# Fitting a nanobody to endoribonuclease YbeY

A surface that mixes oily side chains with charged and polar ones poses a chemical problem. Covering the oily groups releases water favorably, but burying a polar group is costly unless it gains a partner. Our site, on endoribonuclease YbeY from a Myxococcales bacterium, spreads such a mixture over helices, strands and loops. All structures and binding effects described here are predicted by computation, not measured.

Target sequence: MSIEIQNRQRRVVGFNTAALRQRAQLIDEAAHTTDQMVCVTLISDARIHQLNHDYRGYDKPTDVLSFAQNEGEYAELNNEILGDVLISMETAKRQCSKPSLLDEVTHLLIHGVLHLQGHDHQEDEEAQVMHDEETRIWAAIRSQQSD

Starting nanobody: DVQLVESGGGLVQAGGSLRLSCAASGFDFSSISMYWGRQAPGKGREWVSGINLEVGVKAYASSVKGRFTISRDNAKNTLYLQMNNLKPEDTALYYCVKYEPPGPGDSPVIRVESYWGQGTQVTVSS

Numbering runs sequentially along each chain, without antibody conventions. Each trial makes replacements in the parent sequence, the best binder so far. Target residues are labelled as such, and all others belong to the nanobody.

## Trial 1: Y35K+V55P+P101S

These replacements span all three CDRs, the variable binding loops. The starting nanobody cannot be placed reliably on the target, so the old residues have no assignable contacts. The change leaves a predicted binder about as good as before, and the parent sequence stays. The P55 backbone hydrogen-bonds to target R8, while K35 and S101 only graze target Q69 and Y55, respectively, which is apparently too little to matter.

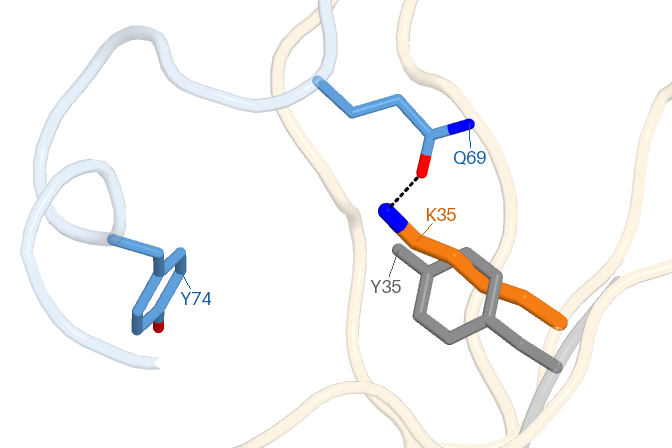
Y35K near target Q69 and Y74, with the old side chain gray, the new one orange and target residues blue. Only one of the repeated predictions is pictured each time, with dashes for its possible hydrogen bonds; a bond that most other predictions lack is treated as absent in the text.

## Trial 2: G103R

G103, in CDR3, has no established partner. Arginine here is probably a neutral change for predicted binding and is not kept. The binding position remains uncertain, so no contact can be assigned.

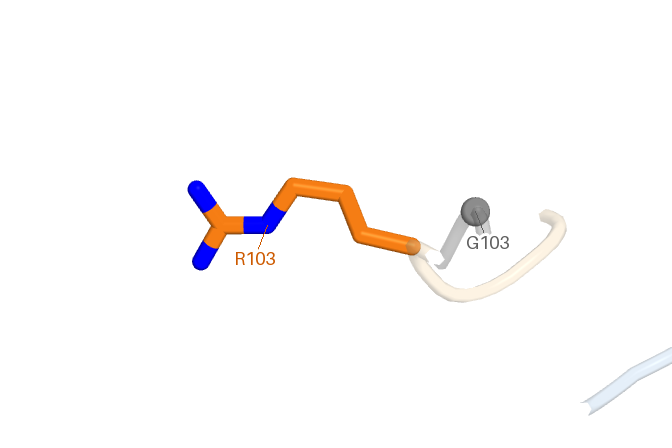
G103R, with no target residue close enough to be drawn.

## Trial 3: P104V

The neighboring P104 also has no known contacts. Following P104V, the nanobody is predicted to bind about as strongly as before, and the parent sequence stands. Valine should loosen the backbone, but no dependable complex emerges.

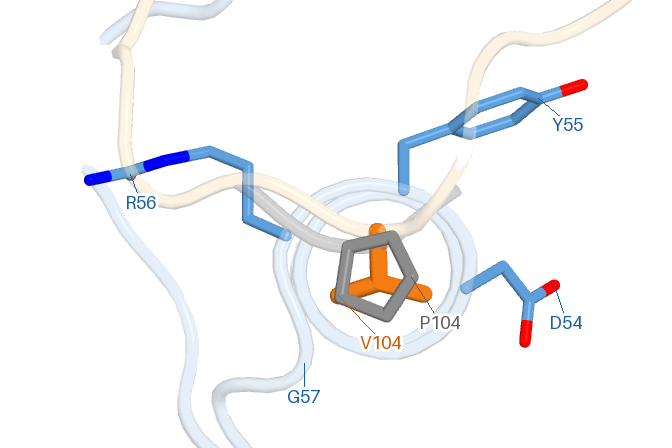
P104V beside target D54, Y55, R56 and G57.

## Trial 4: E54L+G56D

Both positions lie in CDR2, and their contacts are still undefined. The pair appears highly favorable to predicted binding and gives a new parent sequence. L54 packs against target R47, in a helix, while D56 makes no persistent contact. Leucine may settle against the hydrocarbon stem of arginine more readily than glutamate does, though neither replacement is tested alone.

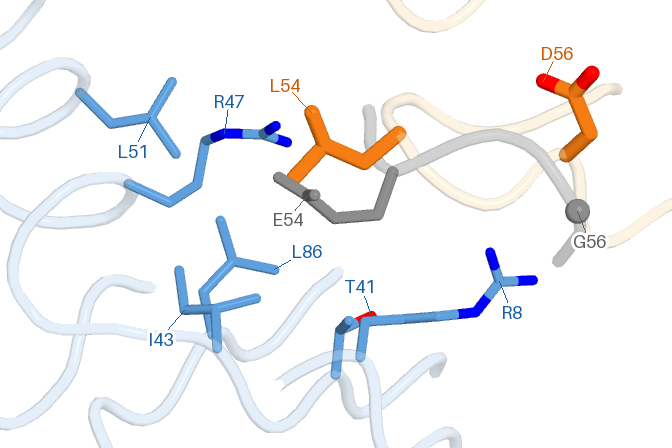
E54L+G56D among target R8, T41, I43, R47, L51 and L86.

## Trial 5: S33K+L53I

S33 in CDR1 grazes target Q69 and D84, while L53 in CDR2 packs against target F67 and D84. Replacing both leaves a weaker predicted binder, which is discarded. K33 forms a salt bridge with target D84, but I53 only brushes target R47, and nearby contacts rearrange. The new charge pair may not repay the disturbed packing.

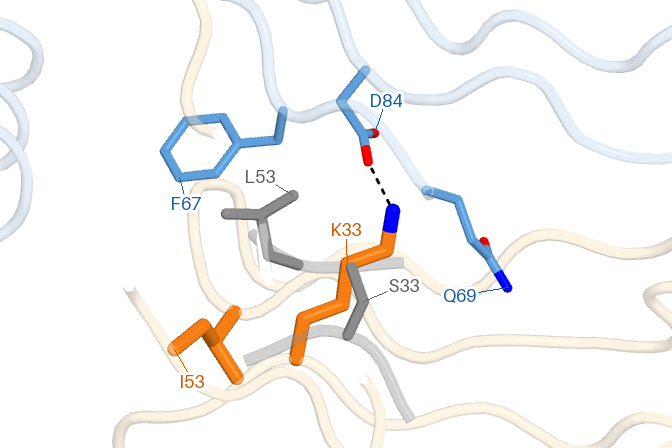
S33K+L53I near target F67, Q69 and D84.

## Trial 6: P102Q+P104T+R111K

In CDR3, P102 has no lasting contact, P104 skims target Y55, R56 and G57, and R111 packs and forms a salt bridge with target E71. The computed verdict is a much better binder, and all three replacements are carried forward.

The nanobody shifts on the target. T104 makes a backbone-to-backbone hydrogen bond with target Y55, which Q102 grazes, and K111 keeps the packing on target E71 without the salt bridge. Elsewhere, Y35, W47 and L54 gain packing on target Q69, M37 and L51, respectively, while some other contacts vanish, including L53 with target F67. Removing two prolines may let the loop fit better. Credit cannot be divided, however, and losing P104 alone did little before the nanobody had a defined position.

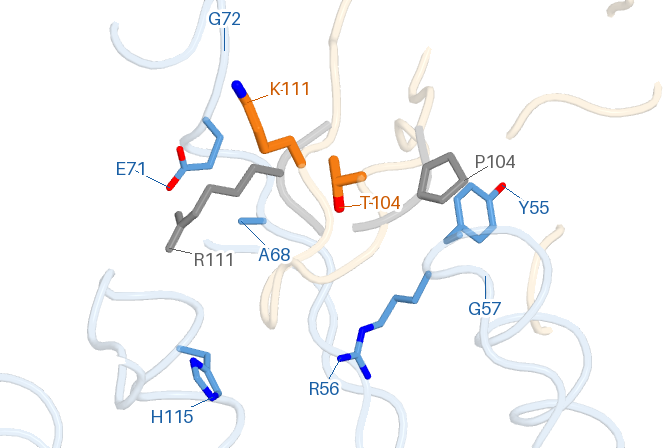
P104T and R111K with target Y55, R56, G57 and E71.

## Trial 7: Y35R+S114G

Y35 packs on target Q69 and hydrogen-bonds to it and to target N78. S114 in CDR3 also bonds to target Q69. Following the replacements, predicted binding is about as strong as before, so the parent sequence stays. R35 retains a hydrogen bond to target Q69, which G114 hardly reaches. The lost contacts seem to contribute little here.

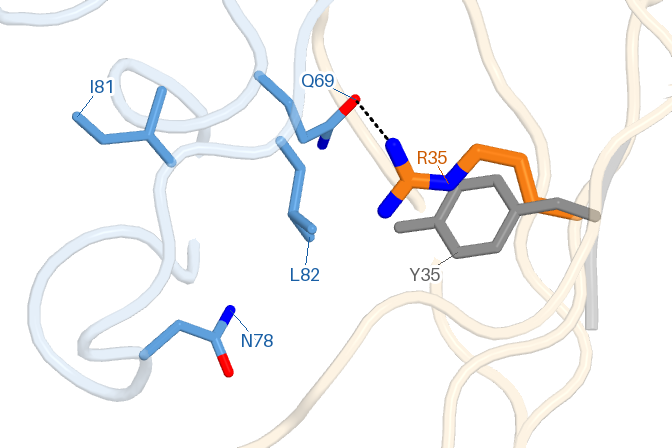
Y35R near target Q69, N78, I81 and L82.

## Trial 8: G105P

G105 in CDR3 lightly touches target Y55, R56 and Y58. Proline appears favorable to predicted binding and enters the parent sequence. It only grazes target Y55 and R56, so contacts do not explain the gain. Its ring may hold the loop near the bound shape, reducing the flexibility that must be surrendered on binding.

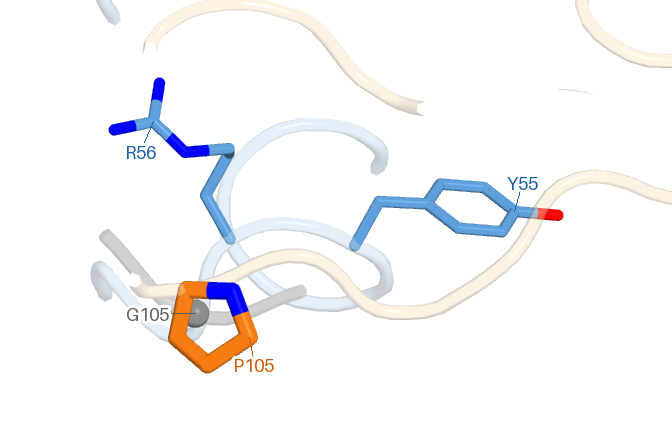
G105P beside target Y55 and R56.

## Trial 9: V57T+Y99L+G103R

V57 in CDR2 packs on target Q6 and R8. In CDR3, Y99 packs on target Q69 and hydrogen-bonds to target D84, while G103 brushes target Y55. The three replacements leave a stronger predicted binder, our new parent sequence.

T57 and L99 preserve the packing, although the bond to target D84 goes. R103 lies against target Y55 and hydrogen-bonds to the backbone of target D54. Y35 gains packing on target E80 and I81, and framework R45 forms a salt bridge with target E80. Arginine suits an aromatic face beside a carbonyl and may help now that the loop is positioned, unlike in trial 2, but its share is not isolated.

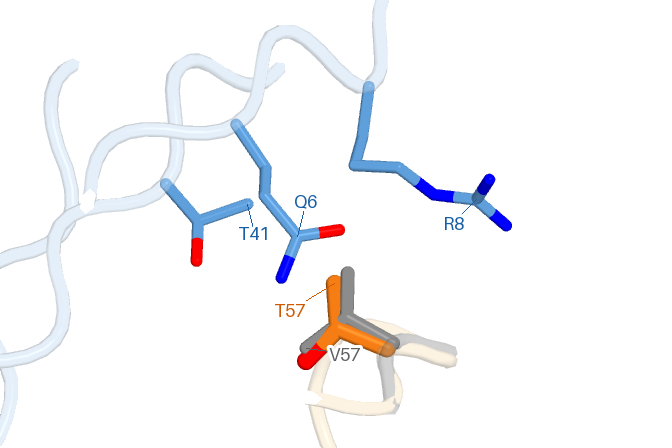
V57T next to target Q6, R8 and T41.

## Trial 10: E113F

E113 in CDR3 skims target E73 and Y74. Phenylalanine is probably neutral for predicted binding and is not adopted. Its ring finds no stable partner, suggesting that added hydrophobic area has little to cover here. S114 gains a hydrogen bond to target Q69, while R45 loses its salt bridge to target E80.

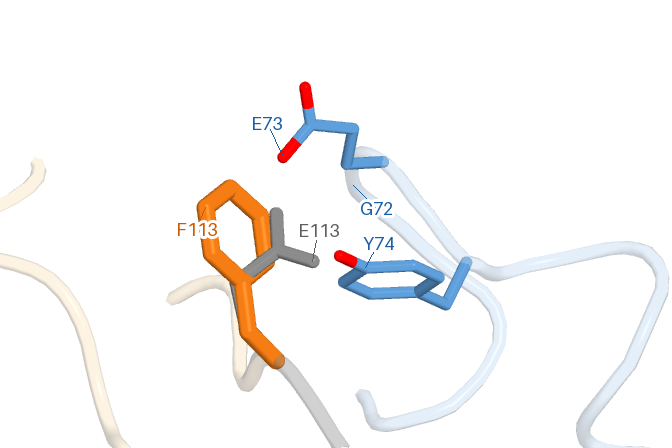
E113F near target G72, E73 and Y74.

## Trial 11: L99I+E100D+D106S

Within CDR3, L99 packs on target Q69, E100 has no regular partner, and D106 grazes target Q122. After these replacements, expected binding is essentially unchanged, as is the parent sequence. I99 withdraws to a light touch, D100 stays unengaged, and the S106 backbone hydrogen-bonds to target Q122. Small gains and losses may cancel.

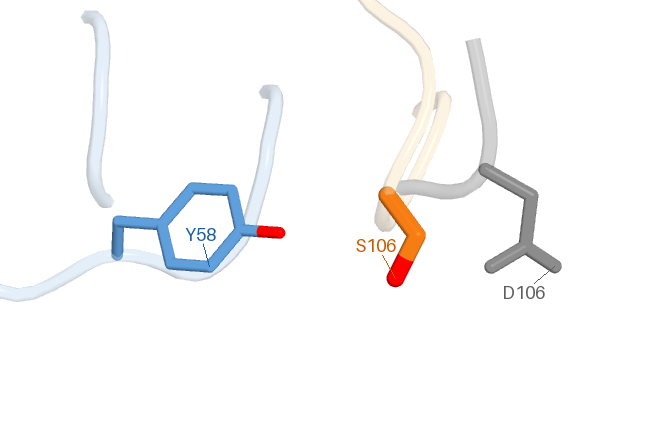
D106S near target Y58.

## Trial 12: D106Y

Here D106, with its faint contact to target Q122, changes alone. Tyrosine seems inconsequential for predicted binding and is not retained. It packs on target Y58, and its backbone hydrogen-bonds to target Q122 and to the backbone of target R56. These extra contacts may merely replace equally good ones with water.

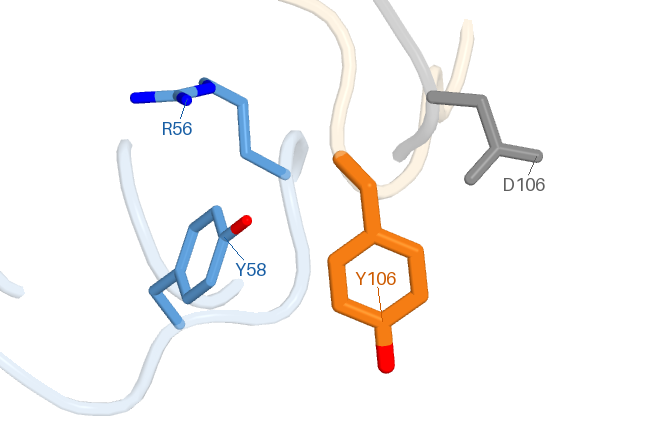
D106Y with target R56 and Y58.

## Trial 13: I110H

I110 in CDR3 packs among target Y55, R56, L65 and F67, and its backbone pairs with that of target S66 and A68. Histidine leaves a weaker predicted binder and is rejected. H110 keeps the pairing and adds a hydrogen bond to the backbone of target Y55, but loses target L65. A flat, polar ring probably fills this largely hydrophobic pocket less well than isoleucine.

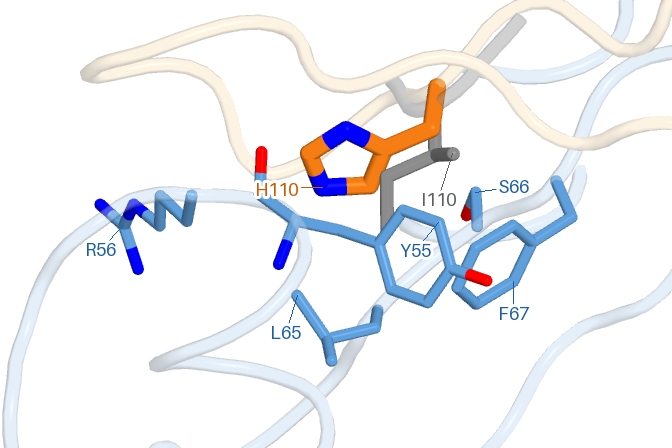
I110H among target Y55, R56, L65, S66 and F67.

## Trial 14: L99Q+T104M+D106T

L99 rests on target Q69, T104 bonds backbone to backbone with target Y55, and D106 brushes target Q122. The combination is probably neutral for predicted binding, and the parent sequence stands. Q99 keeps the packing and adds a hydrogen bond to target Q69, T106 loses contact, and R45 loses its hold on target L77 and E80. M104 preserves the backbone bond, suggesting that this interaction does not need threonine.

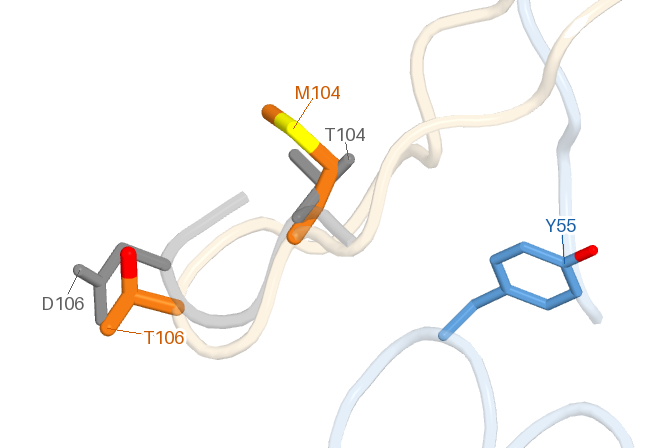
T104M and D106T, with target Y55.

## Trial 15: P108N

P108 in CDR3 packs against target H115. Following P108N, the nanobody is predicted to bind about as well, and proline stays. N108 packs on target H115 and H121 and hydrogen-bonds to target D120 and H121. The cost of dehydrating polar groups and loosening the loop may offset these additions.

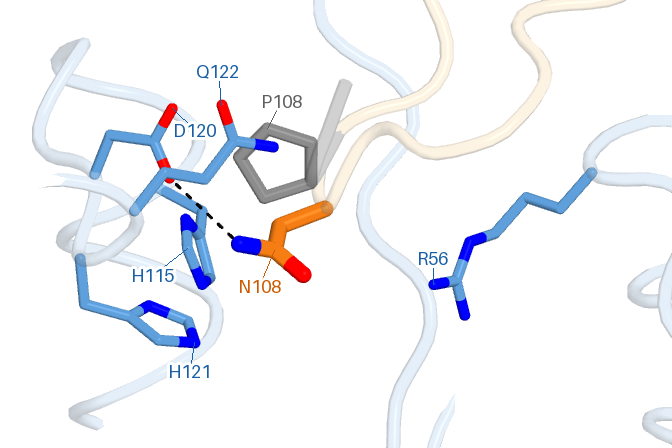
P108N near target H115, D120 and H121.

## Trial 16: S31G+I32T+E113N

S31 and I32 in CDR1 make no sustained contact, and E113 skims target E73 and Y74. The set appears inconsequential for predicted binding and is not kept. G31 and T32 remain unengaged, while N113 packs on target E73 and hydrogen-bonds to its backbone. These positions seem peripheral.

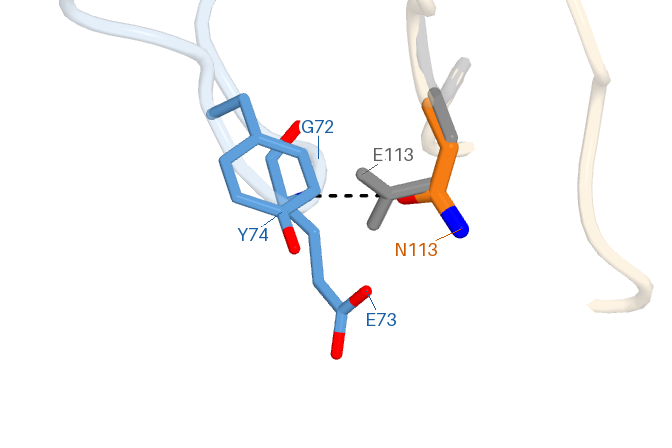
E113N beside target G72, E73 and Y74.

## What this target wants from a binder

The best design comes from trial 9 and carries E54L+G56D+V57T+Y99L+P102Q+G103R+P104T+G105P+R111K. Its predicted binding far exceeds that of the start, and its interface is modelled with confidence.

Final nanobody: DVQLVESGGGLVQAGGSLRLSCAASGFDFSSISMYWGRQAPGKGREWVSGINLLVDTKAYASSVKGRFTISRDNAKNTLYLQMNNLKPEDTALYYCVKLEPQRTPDSPVIKVESYWGQGTQVTVSS

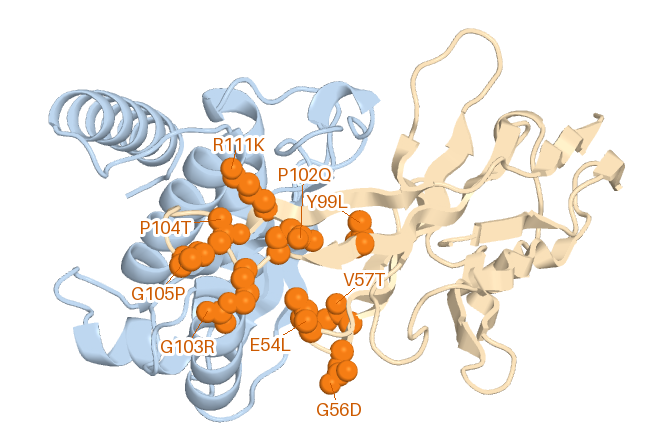
The final complex, with the target pale blue, the binder pale orange and side chains that differ from the start as orange spheres.

The predictions favor a CDR3 that pairs its backbone with a target strand, through I110 and V112 to target S66 and A68, with an aliphatic side chain at 110 reaching target L65 and F67. They favor proline over glycine at 105. The best model also has a non-proline residue at 104 bonding to the backbone of target Y55, and R103 against that ring.

In CDR2, the favored design places hydrophobic L54 against target L51, Y55 and F67, and V55 against target T41, I43 and L86. D56 now forms a salt bridge with target R47. Aromatic W47 and W116 cover target M37, C39 and I81, and target Y74 and L77, respectively, while R45 and K65 pair with target E80 and E4. These contacts describe the model, and their individual worth is untested.

Positions 99, 106, 108 and 113 tolerate the alternatives tried, and extra contacts there bring no clear predicted gain. The predictions argue against histidine at 110 and against S33K+L53I, both of which gain a polar interaction while giving up hydrophobic packing.